# A minibinder on the surface of holo-[acyl-carrier-protein] synthase

The surface covered by this binder belongs to holo-[acyl-carrier-protein] synthase from Nevskiales. It is mostly helical, with hydrophobic side chains bordered by arginines and a loop to one side. The 65-residue minibinder began with its first helix across this patch and the end of its second helix near the loop.

Target sequence: MIRRRSGAYSAGSRVAGVVASAPAAALYGVGVDLLQISRLADVQARHPERFARRLLHPLEMQRLESLREAQRDPVNFLAKCFAVKEAFVKALGTGFRGIAHDEVGWVRGALGKPELVFSPKVEAVLRARGIGARHVSITDEIDFVCVVVTLERC

Starting binder: MSEEKEETVSFLLLLLENIGYTVYETEDGESYVVFPDGSKVFYETDEGFEAFNKAADKAIDDYYQ

Backbone model:
Amino acid sequence: MIRRRSGAYSAGSRVAGVVASAPAAALYGVGVDLLQISRLADVQARHPERFARRLLHPLEMQRLESLREAQRDPVNFLAKCFAVKEAFVKALGTGFRGIAHDEVGWVRGALGKPELVFSPKVEAVLRARGIGARHVSITDEIDFVCVVVTLERC
Amino acid sequence: MSEEKEETVSFLLLLLENIGYTVYETEDGESYVVFPDGSKVFYETDEGFEAFNKAADKAIDDYYQ
């Protein structure tokens, strides 16, 4: 890791030898989800196409199709998708009332960093609630996925 | 029970188990969930599906509020 994180600093018009730091972004919410992968595997295997259609954002569906074309087991990916949506609605604090699972998803952005994606309806909900930046972190271990979502106030 | 209803049940069970509910079985192998009001709700038949769907939706919504 060669880049250091730098804080934003502003020089006040008058300070006694100390530079006042910029205010930290206000936190709207945090959500965490821990999911057992084998439990999801059992559920999705019963009706894999209906499960995927119910669960996945369109961009996540494209990823699933790529995994299937490559003959790779999708279960770990599907578990990440499920856990992302759960962590998001916990951070938002509303659950899935008015928000379907397929309206929230994730993609890999630059350098492979996971990023949230949303339907236009959910983007409008986020704007109405004064939510700005949105962050997601995904980790997995044998038979578990853990996802953290943070939401910042604008 | 239709394929659509079976998928709905499986998806709701995943949501319920993720928030701490347990699936139980009778001696005859019939599966059910116990909800906060103490009710045992069976979901493997068309007769039980509507009650299960309603109870599960409420429990999931209540968890996130």

Nothing was measured in a laboratory: all structures and outcomes were computed. Each variant carried several replacements in the binder and was compared with the parent sequence, meaning the best design up to that point.

## The first helix and the target's arginines

The first variant combined E6S, E17D and N18R. E6 had hydrogen-bonded to target H47, E17 had rested against target R39, and N18 had hydrogen-bonded to target D33 and E86. The modelled interface deteriorated, and no reliable binding mode emerged. Shorter side chains at 6 and 17 may have fallen short of their partners, or arginine may have been too long for position 18.

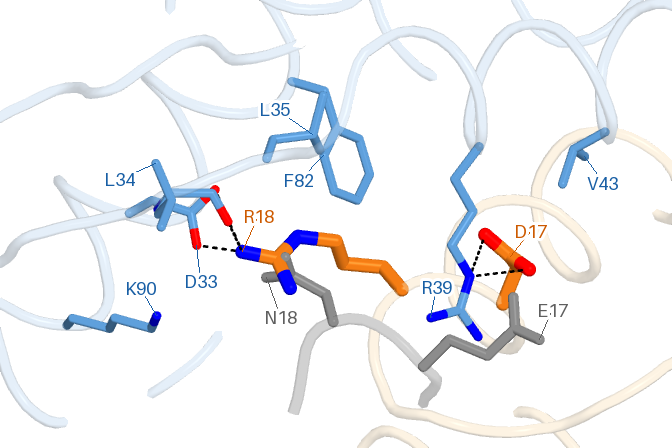
N18R and E17D near target D33, R39 and F82, with old side chains gray, new ones orange and target residues blue. Dashes in these pictures mark polar contacts in a single prediction; only those that persist from model to model count as bonds in the text.

S10A and E17Q replaced a serine that grazed target V43 and R46 and the glutamate beside target R39. This pair improved the modelled interface and was carried forward. A10 nestled against target H47, R50 and F51, while Q17 only brushed R39 and V43. Binder E7 also switched its salt bridge from target R54 to R53. Alanine favors helices and has no hydroxyl to bury, which may have helped, although neither replacement was tested alone.

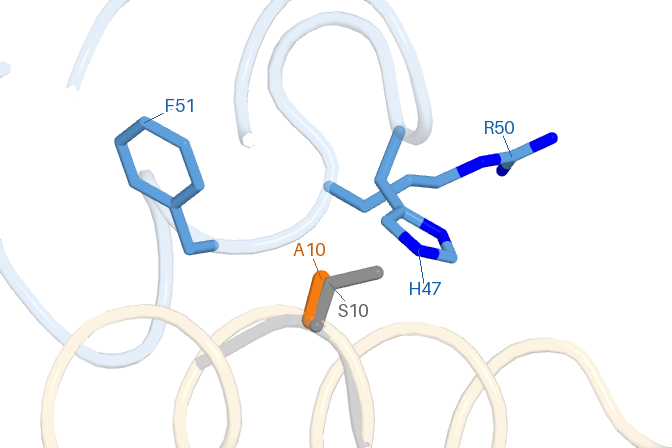
S10A beside target H47, R50 and F51, with the old binder superimposed on the new pose.

Q17E restored the charge at that lightly touching position, and E25Y altered a strand residue with no persistent target contact. The modelled interface was essentially unchanged, so the parent sequence stayed. E17 met target V43 and formed a salt bridge with R46, which Y25 grazed. An exposed ion pair may add little, since both charges are already well served by water.

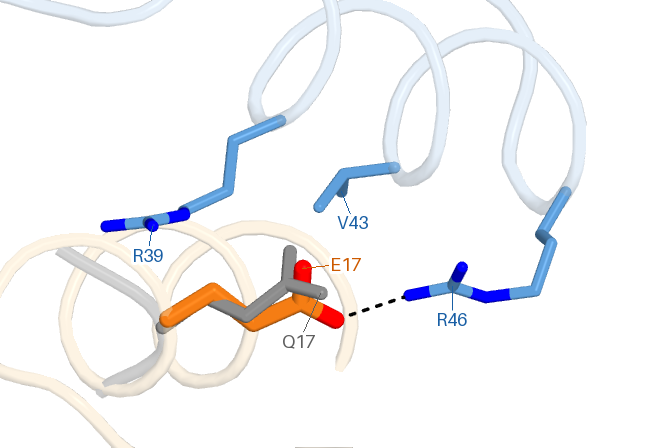
Q17E with target R39, V43 and R46.

## The middle of the first helix and its neighbors

F11Y and L13R came next. F11 had been seated among target F51, R54, L55 and H101, and L13 had leaned on target H47. The result was a poorer modelled interface. Y11 kept its neighbors, reached target F82 and hydrogen-bonded to H101; R13 paired with target D42 but lay near the positive R46. Binder A10 lost H47 and R50. Repulsion and disturbed packing may have outweighed the new polar bonds.

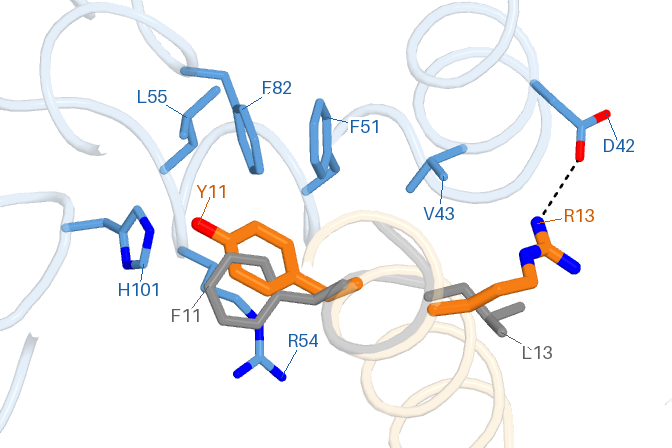
F11Y and L13R near target D42, F51, F82 and H101, with the old binder overlaid on the new pose.

A10N, F11W and L13H changed the same two residues along with the alanine tucked against target H47, R50 and F51. The modelled interface deteriorated sharply, leaving no dependable pose. Larger side chains at 10 and 11 could have crowded the surface around target F51.

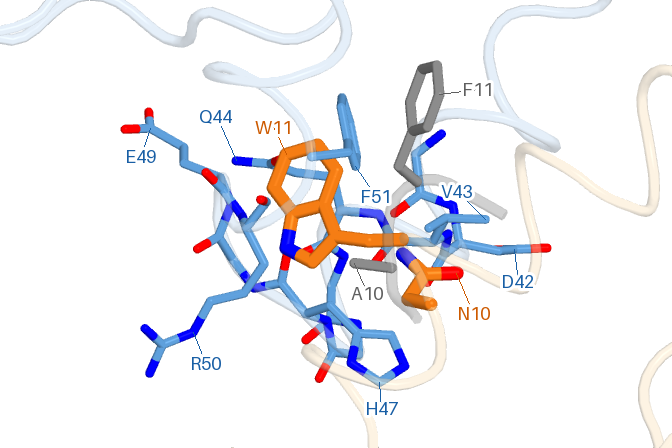
F11W and A10N near target H47, R50 and F51, with the variant placed on the earlier pose.

Another variant joined E7D, A10L and L14H. E7 had touched target R50 and paired with R53, A10 had occupied its niche by target H47, and L14 had lain among target L40, F51, L55 and F82. A large deterioration followed, and the binder could not be placed with confidence. Polar histidine seems ill suited to such oily surroundings, and leucine may have overfilled position 10.

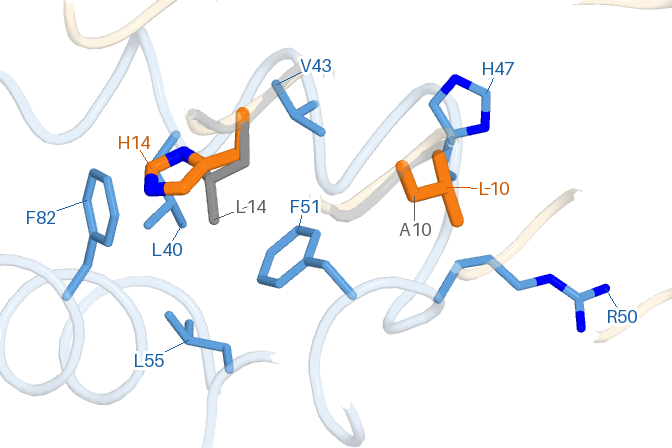
L14H and A10L near target L40, H47, F51 and F82, with the variant overlaid on the earlier pose.

E7F removed the partner of target R53, L15V shortened a leucine lying on target F82 and H101, and A51P changed a second-helix residue with no regular target contact. Together they made the modelled interface worse. In a shifted pose, F7 spread across target V43, H47, R50, F51 and R54, but V15 retained only F82, and binder T8 lost its hydrogen bond to R54. Those losses may have offset the ring's packing.

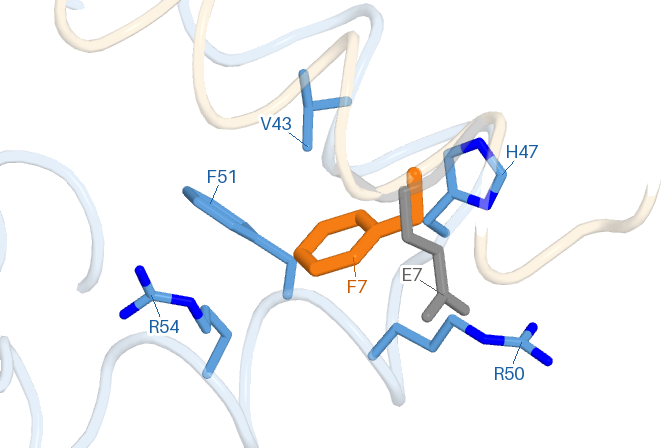
E7F among target V43, H47, R50, F51 and R54, with the old binder superimposed on the new pose.

F11K, L13M and Q17P replaced the ring beside target F51 and R54, the leucine on target H47 and the glutamine skimming target R39. The modelled interface deteriorated greatly, and no convincing pose remained. Lysine would bring positive charge toward R54 in place of an aromatic surface, while proline lacks the backbone hydrogen that a helix needs.

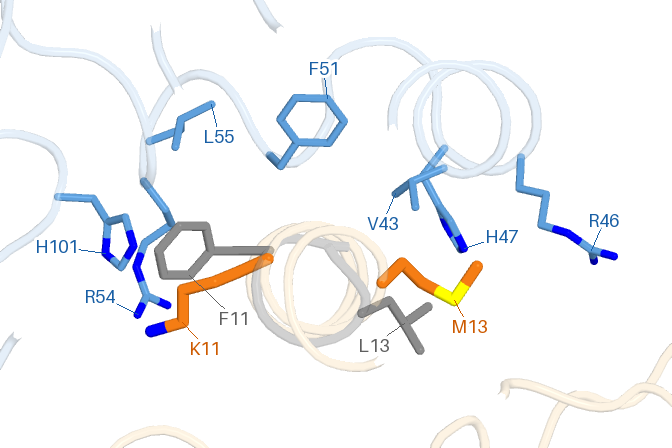
F11K and L13M near target H47, F51, R54 and H101, with the variant set on the earlier pose.

E6D, L14K and N18R were tried together. In the parent sequence, E6 paired with target R50, L14 sat in the hydrophobic patch, and N18 touched target F82. The modelled interface became much worse, with no trustworthy placement. Burying a lysine is costly, and added positive charge probably suited this arginine-rich surface poorly.

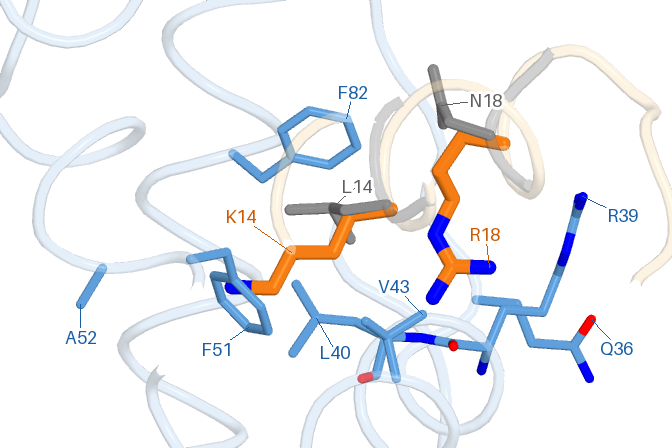
L14K and N18R near target R39, L40, F51 and F82, with the variant placed on the earlier pose.

A10V and L13Q altered two residues that both rested on target H47. Here the modelled interface suffered badly, and no clear pose was found. Valine branches close to the backbone and may not have fitted where alanine did, though glutamine also removed a nonpolar contact.

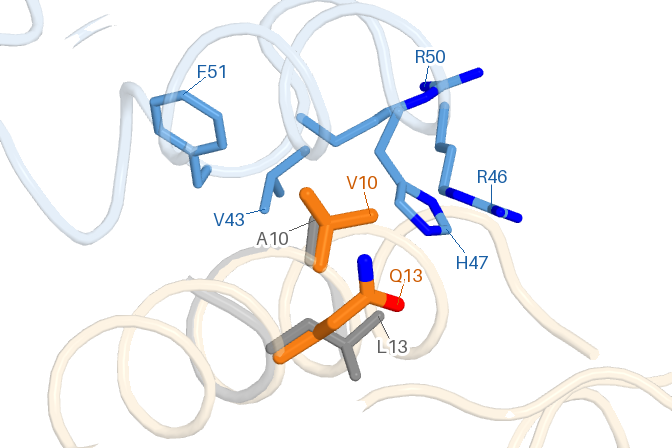
A10V and L13Q beside target H47, R50 and F51, with the variant overlaid on the earlier pose.

## The second helix's tip and the first helix's face

Binder Y64 hydrogen-bonded to target E86 and lay against the loop at G95 and F96. Y64W was combined with F11N, at the ring beside target F51, and Q17H, near target R39. The deterioration of the modelled interface was severe, and the pose became uncertain. Tryptophan lacks tyrosine's hydroxyl and asparagine cannot cover what phenylalanine did, so both helices may have lost their hold.

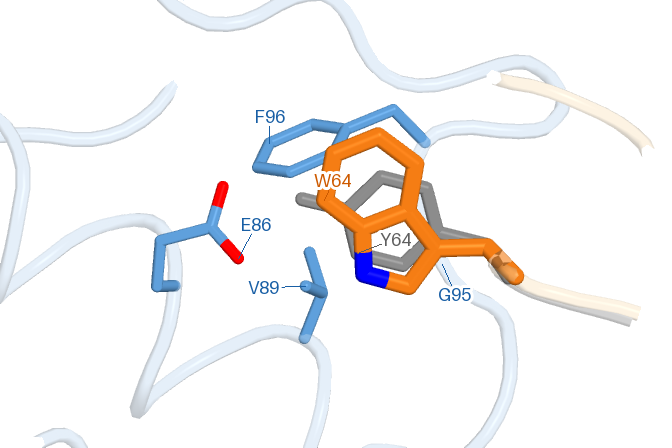
Y64W near target E86, V89, G95 and F96, with the variant set on the earlier pose.

L14P replaced the leucine among target L40, F51, L55 and F82, while D61E lengthened an aspartate that just reached target R97. The modelled interface fared far worse, yielding no credible pose. Proline could both kink the helix and leave the hydrophobic patch uncovered.

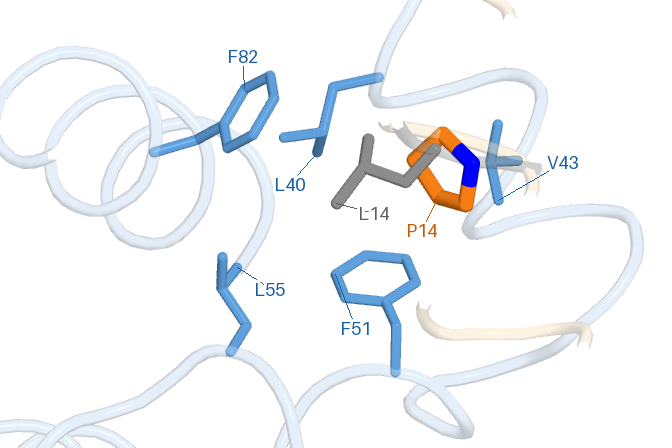
L14P among target L40, F51, L55 and F82, with the variant placed on the earlier pose.

E7Q neutralized the glutamate paired with target R53, and Q17Y enlarged the residue skimming target R39 and V43. The modelled interface deteriorated markedly. Q7 still touched target R50, and Y17 lay on R39 and V43, with a backbone hydrogen bond to R39. Giving up a salt bridge without new packing at position 7 may have hurt, but the contacts hardly explain so large a change.

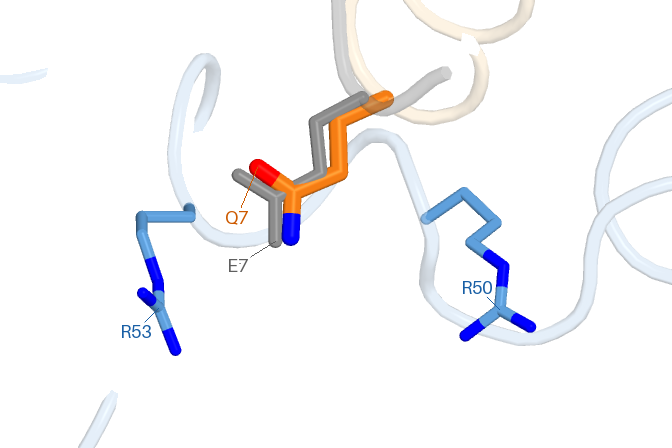
E7Q with target R50 and R53.

E3Q, L15I and Y64F affected a slight contact with target R50, the packing on target F82 and H101, and the hydrogen bond to target E86, respectively. Conservative as they looked, the modelled interface deteriorated steeply and no secure pose was obtained. Removing the tyrosine hydroxyl is a plausible cause, though it was not isolated.

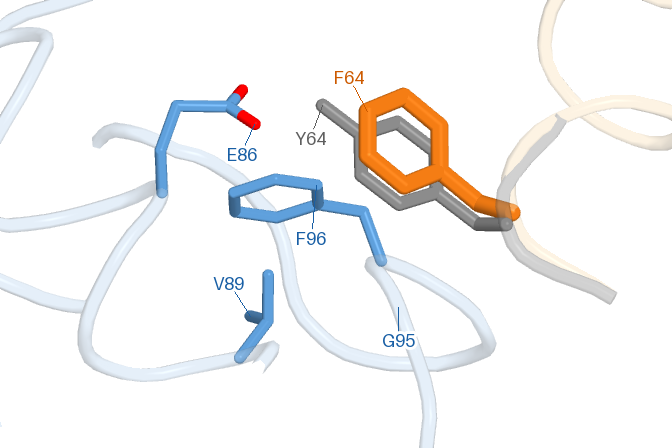
Y64F near target E86, V89, G95 and F96, with the variant overlaid on the earlier pose.

## Along the first helix and out to the target loop

E7Q, at the partner of target R53, returned with Q17E, near target V43, and T22N, in a binder loop with no lasting target contact. A much poorer modelled interface resulted. The pose moved, Q7 only grazed target R50 and R53, and E17 rested on V43. Since Q17E had appeared in a neutral variant, suspicion fell mainly on Q7, which replaced the salt bridge with nothing.

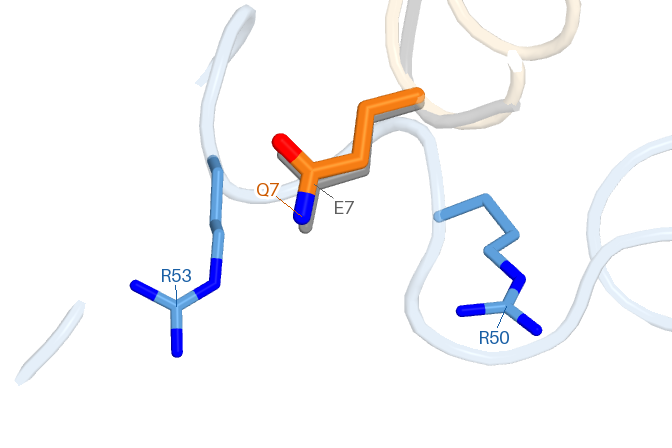
E7Q beside target R50 and R53.

E7F, T8E and N53M replaced that same glutamate, the threonine hydrogen-bonded to target R54, and a second-helix residue without regular target contact. The modelled interface improved, making this the parent sequence. The pose shifted: F7 covered target V43, H47, R50, F51 and R54, E8 formed a salt bridge with R54, and binder A10 moved onto V43. F7 had made the same contacts in the earlier, poorer variant, so its companions evidently mattered; keeping a polar link to R54 may have let its packing pay off.

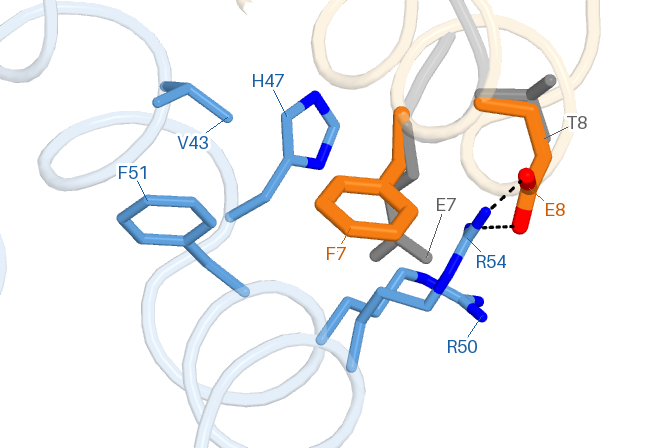
E7F and T8E near target H47, R50, F51 and R54, with the old binder superimposed on the new pose.

E6D, L15I and A51P followed. E6 now paired with target R46, L15 lay on target F82 and H101, and binder A51 still had no steady partner. Again the modelled interface improved, and all three were retained. D6 hydrogen-bonded to target H47, I15 touched only F82, and binder Y64 gained target F96, although binder N18 lost target E86. Shorter aspartate may have suited the shifted helix. Each replacement had appeared in a poorer variant, a reminder that a losing combination does not condemn every member.

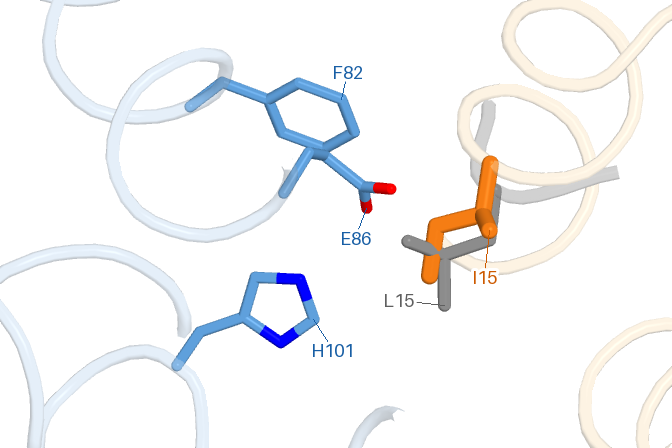
L15I with target F82, E86 and H101.

F7I replaced the ring on target H47, R50, F51 and R54, and N18F replaced the asparagine hydrogen-bonded to target D33. The modelled interface deteriorated heavily. I7 missed F51, F18 pressed against target D33, L35 and E86, and binder Y64 lost its hydrogen bond to E86. A nonpolar ring beside two carboxylates probably left them poorly satisfied, while isoleucine covered less than phenylalanine had.

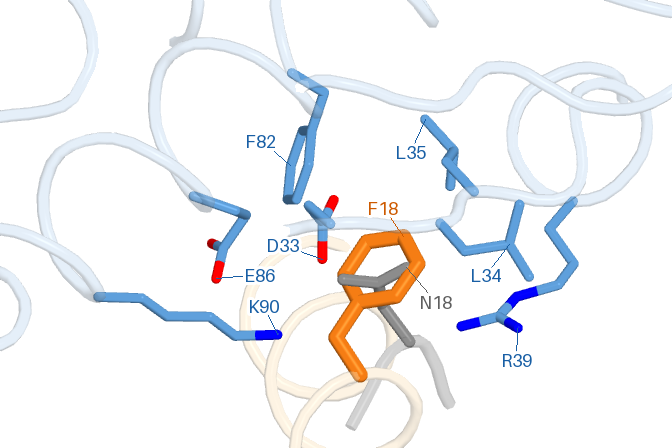
N18F near target D33, L35, F82 and E86.

I19L and S39E changed binder residues without persistent target contacts, and D61E lengthened the aspartate now salt-bridged to target R97. The modelled interface worsened. L19 grazed target E86 and K90, binder E39 found no partner, and E61 made a backbone hydrogen bond to R97 instead of the salt bridge. Binder Y64 gained target T94 but lost F96 and its bond to E86, suggesting that the helix tip had been unsettled.

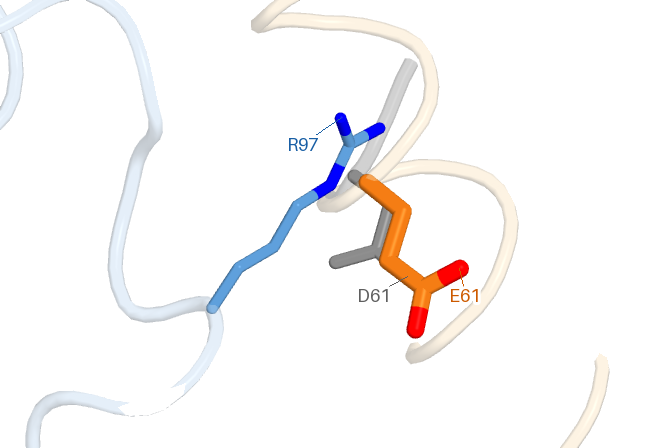
D61E beside target R97.

## The whole interface

The best design carried E6D, E7F, T8E, S10A, L15I, E17Q, A51P and N53M. Its modelled interface was confidently predicted and far better than the starting one.

Final binder: MSEEKDFEVAFLLLILQNIGYTVYETEDGESYVVFPDGSKVFYETDEGFEPFMKAADKAIDDYYQ

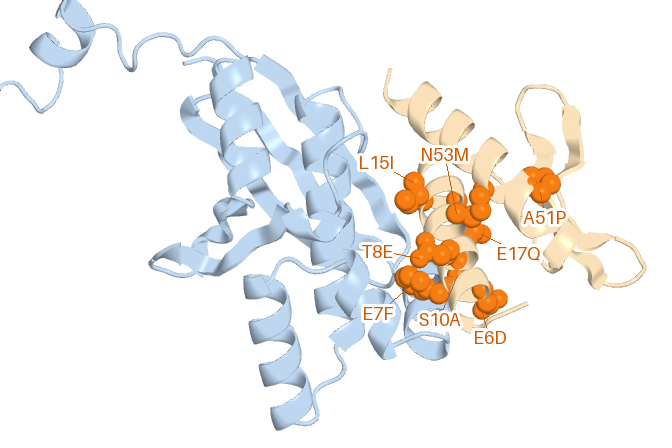
The final complex, with the target pale blue, the binder pale orange and side chains differing from the start as orange spheres.

The predictions favored a hydrophobic stripe on the binder's first helix: phenylalanines at 7 and 11 around target F51 and R54, a small alanine at 10, leucine at 14 against target L40, V43, F51 and F82, and an aliphatic residue at 15 on F82. Polar partners framed it, with binder D6 on target H47, binder E8 on target R54 and binder N18 on target D33. On the second helix, they favored aspartate at 61 for target R97 and tyrosine at 64, its hydroxyl on target E86 and its ring against the loop.

Because replacements came in groups, individual preferences remained inferences. The predictions argued against added positive charge along the first helix, proline within it, larger residues at 10, polar residues at 11 or 14, glutamine at 7, bulky residues at 18 and loss of the hydroxyl at 64.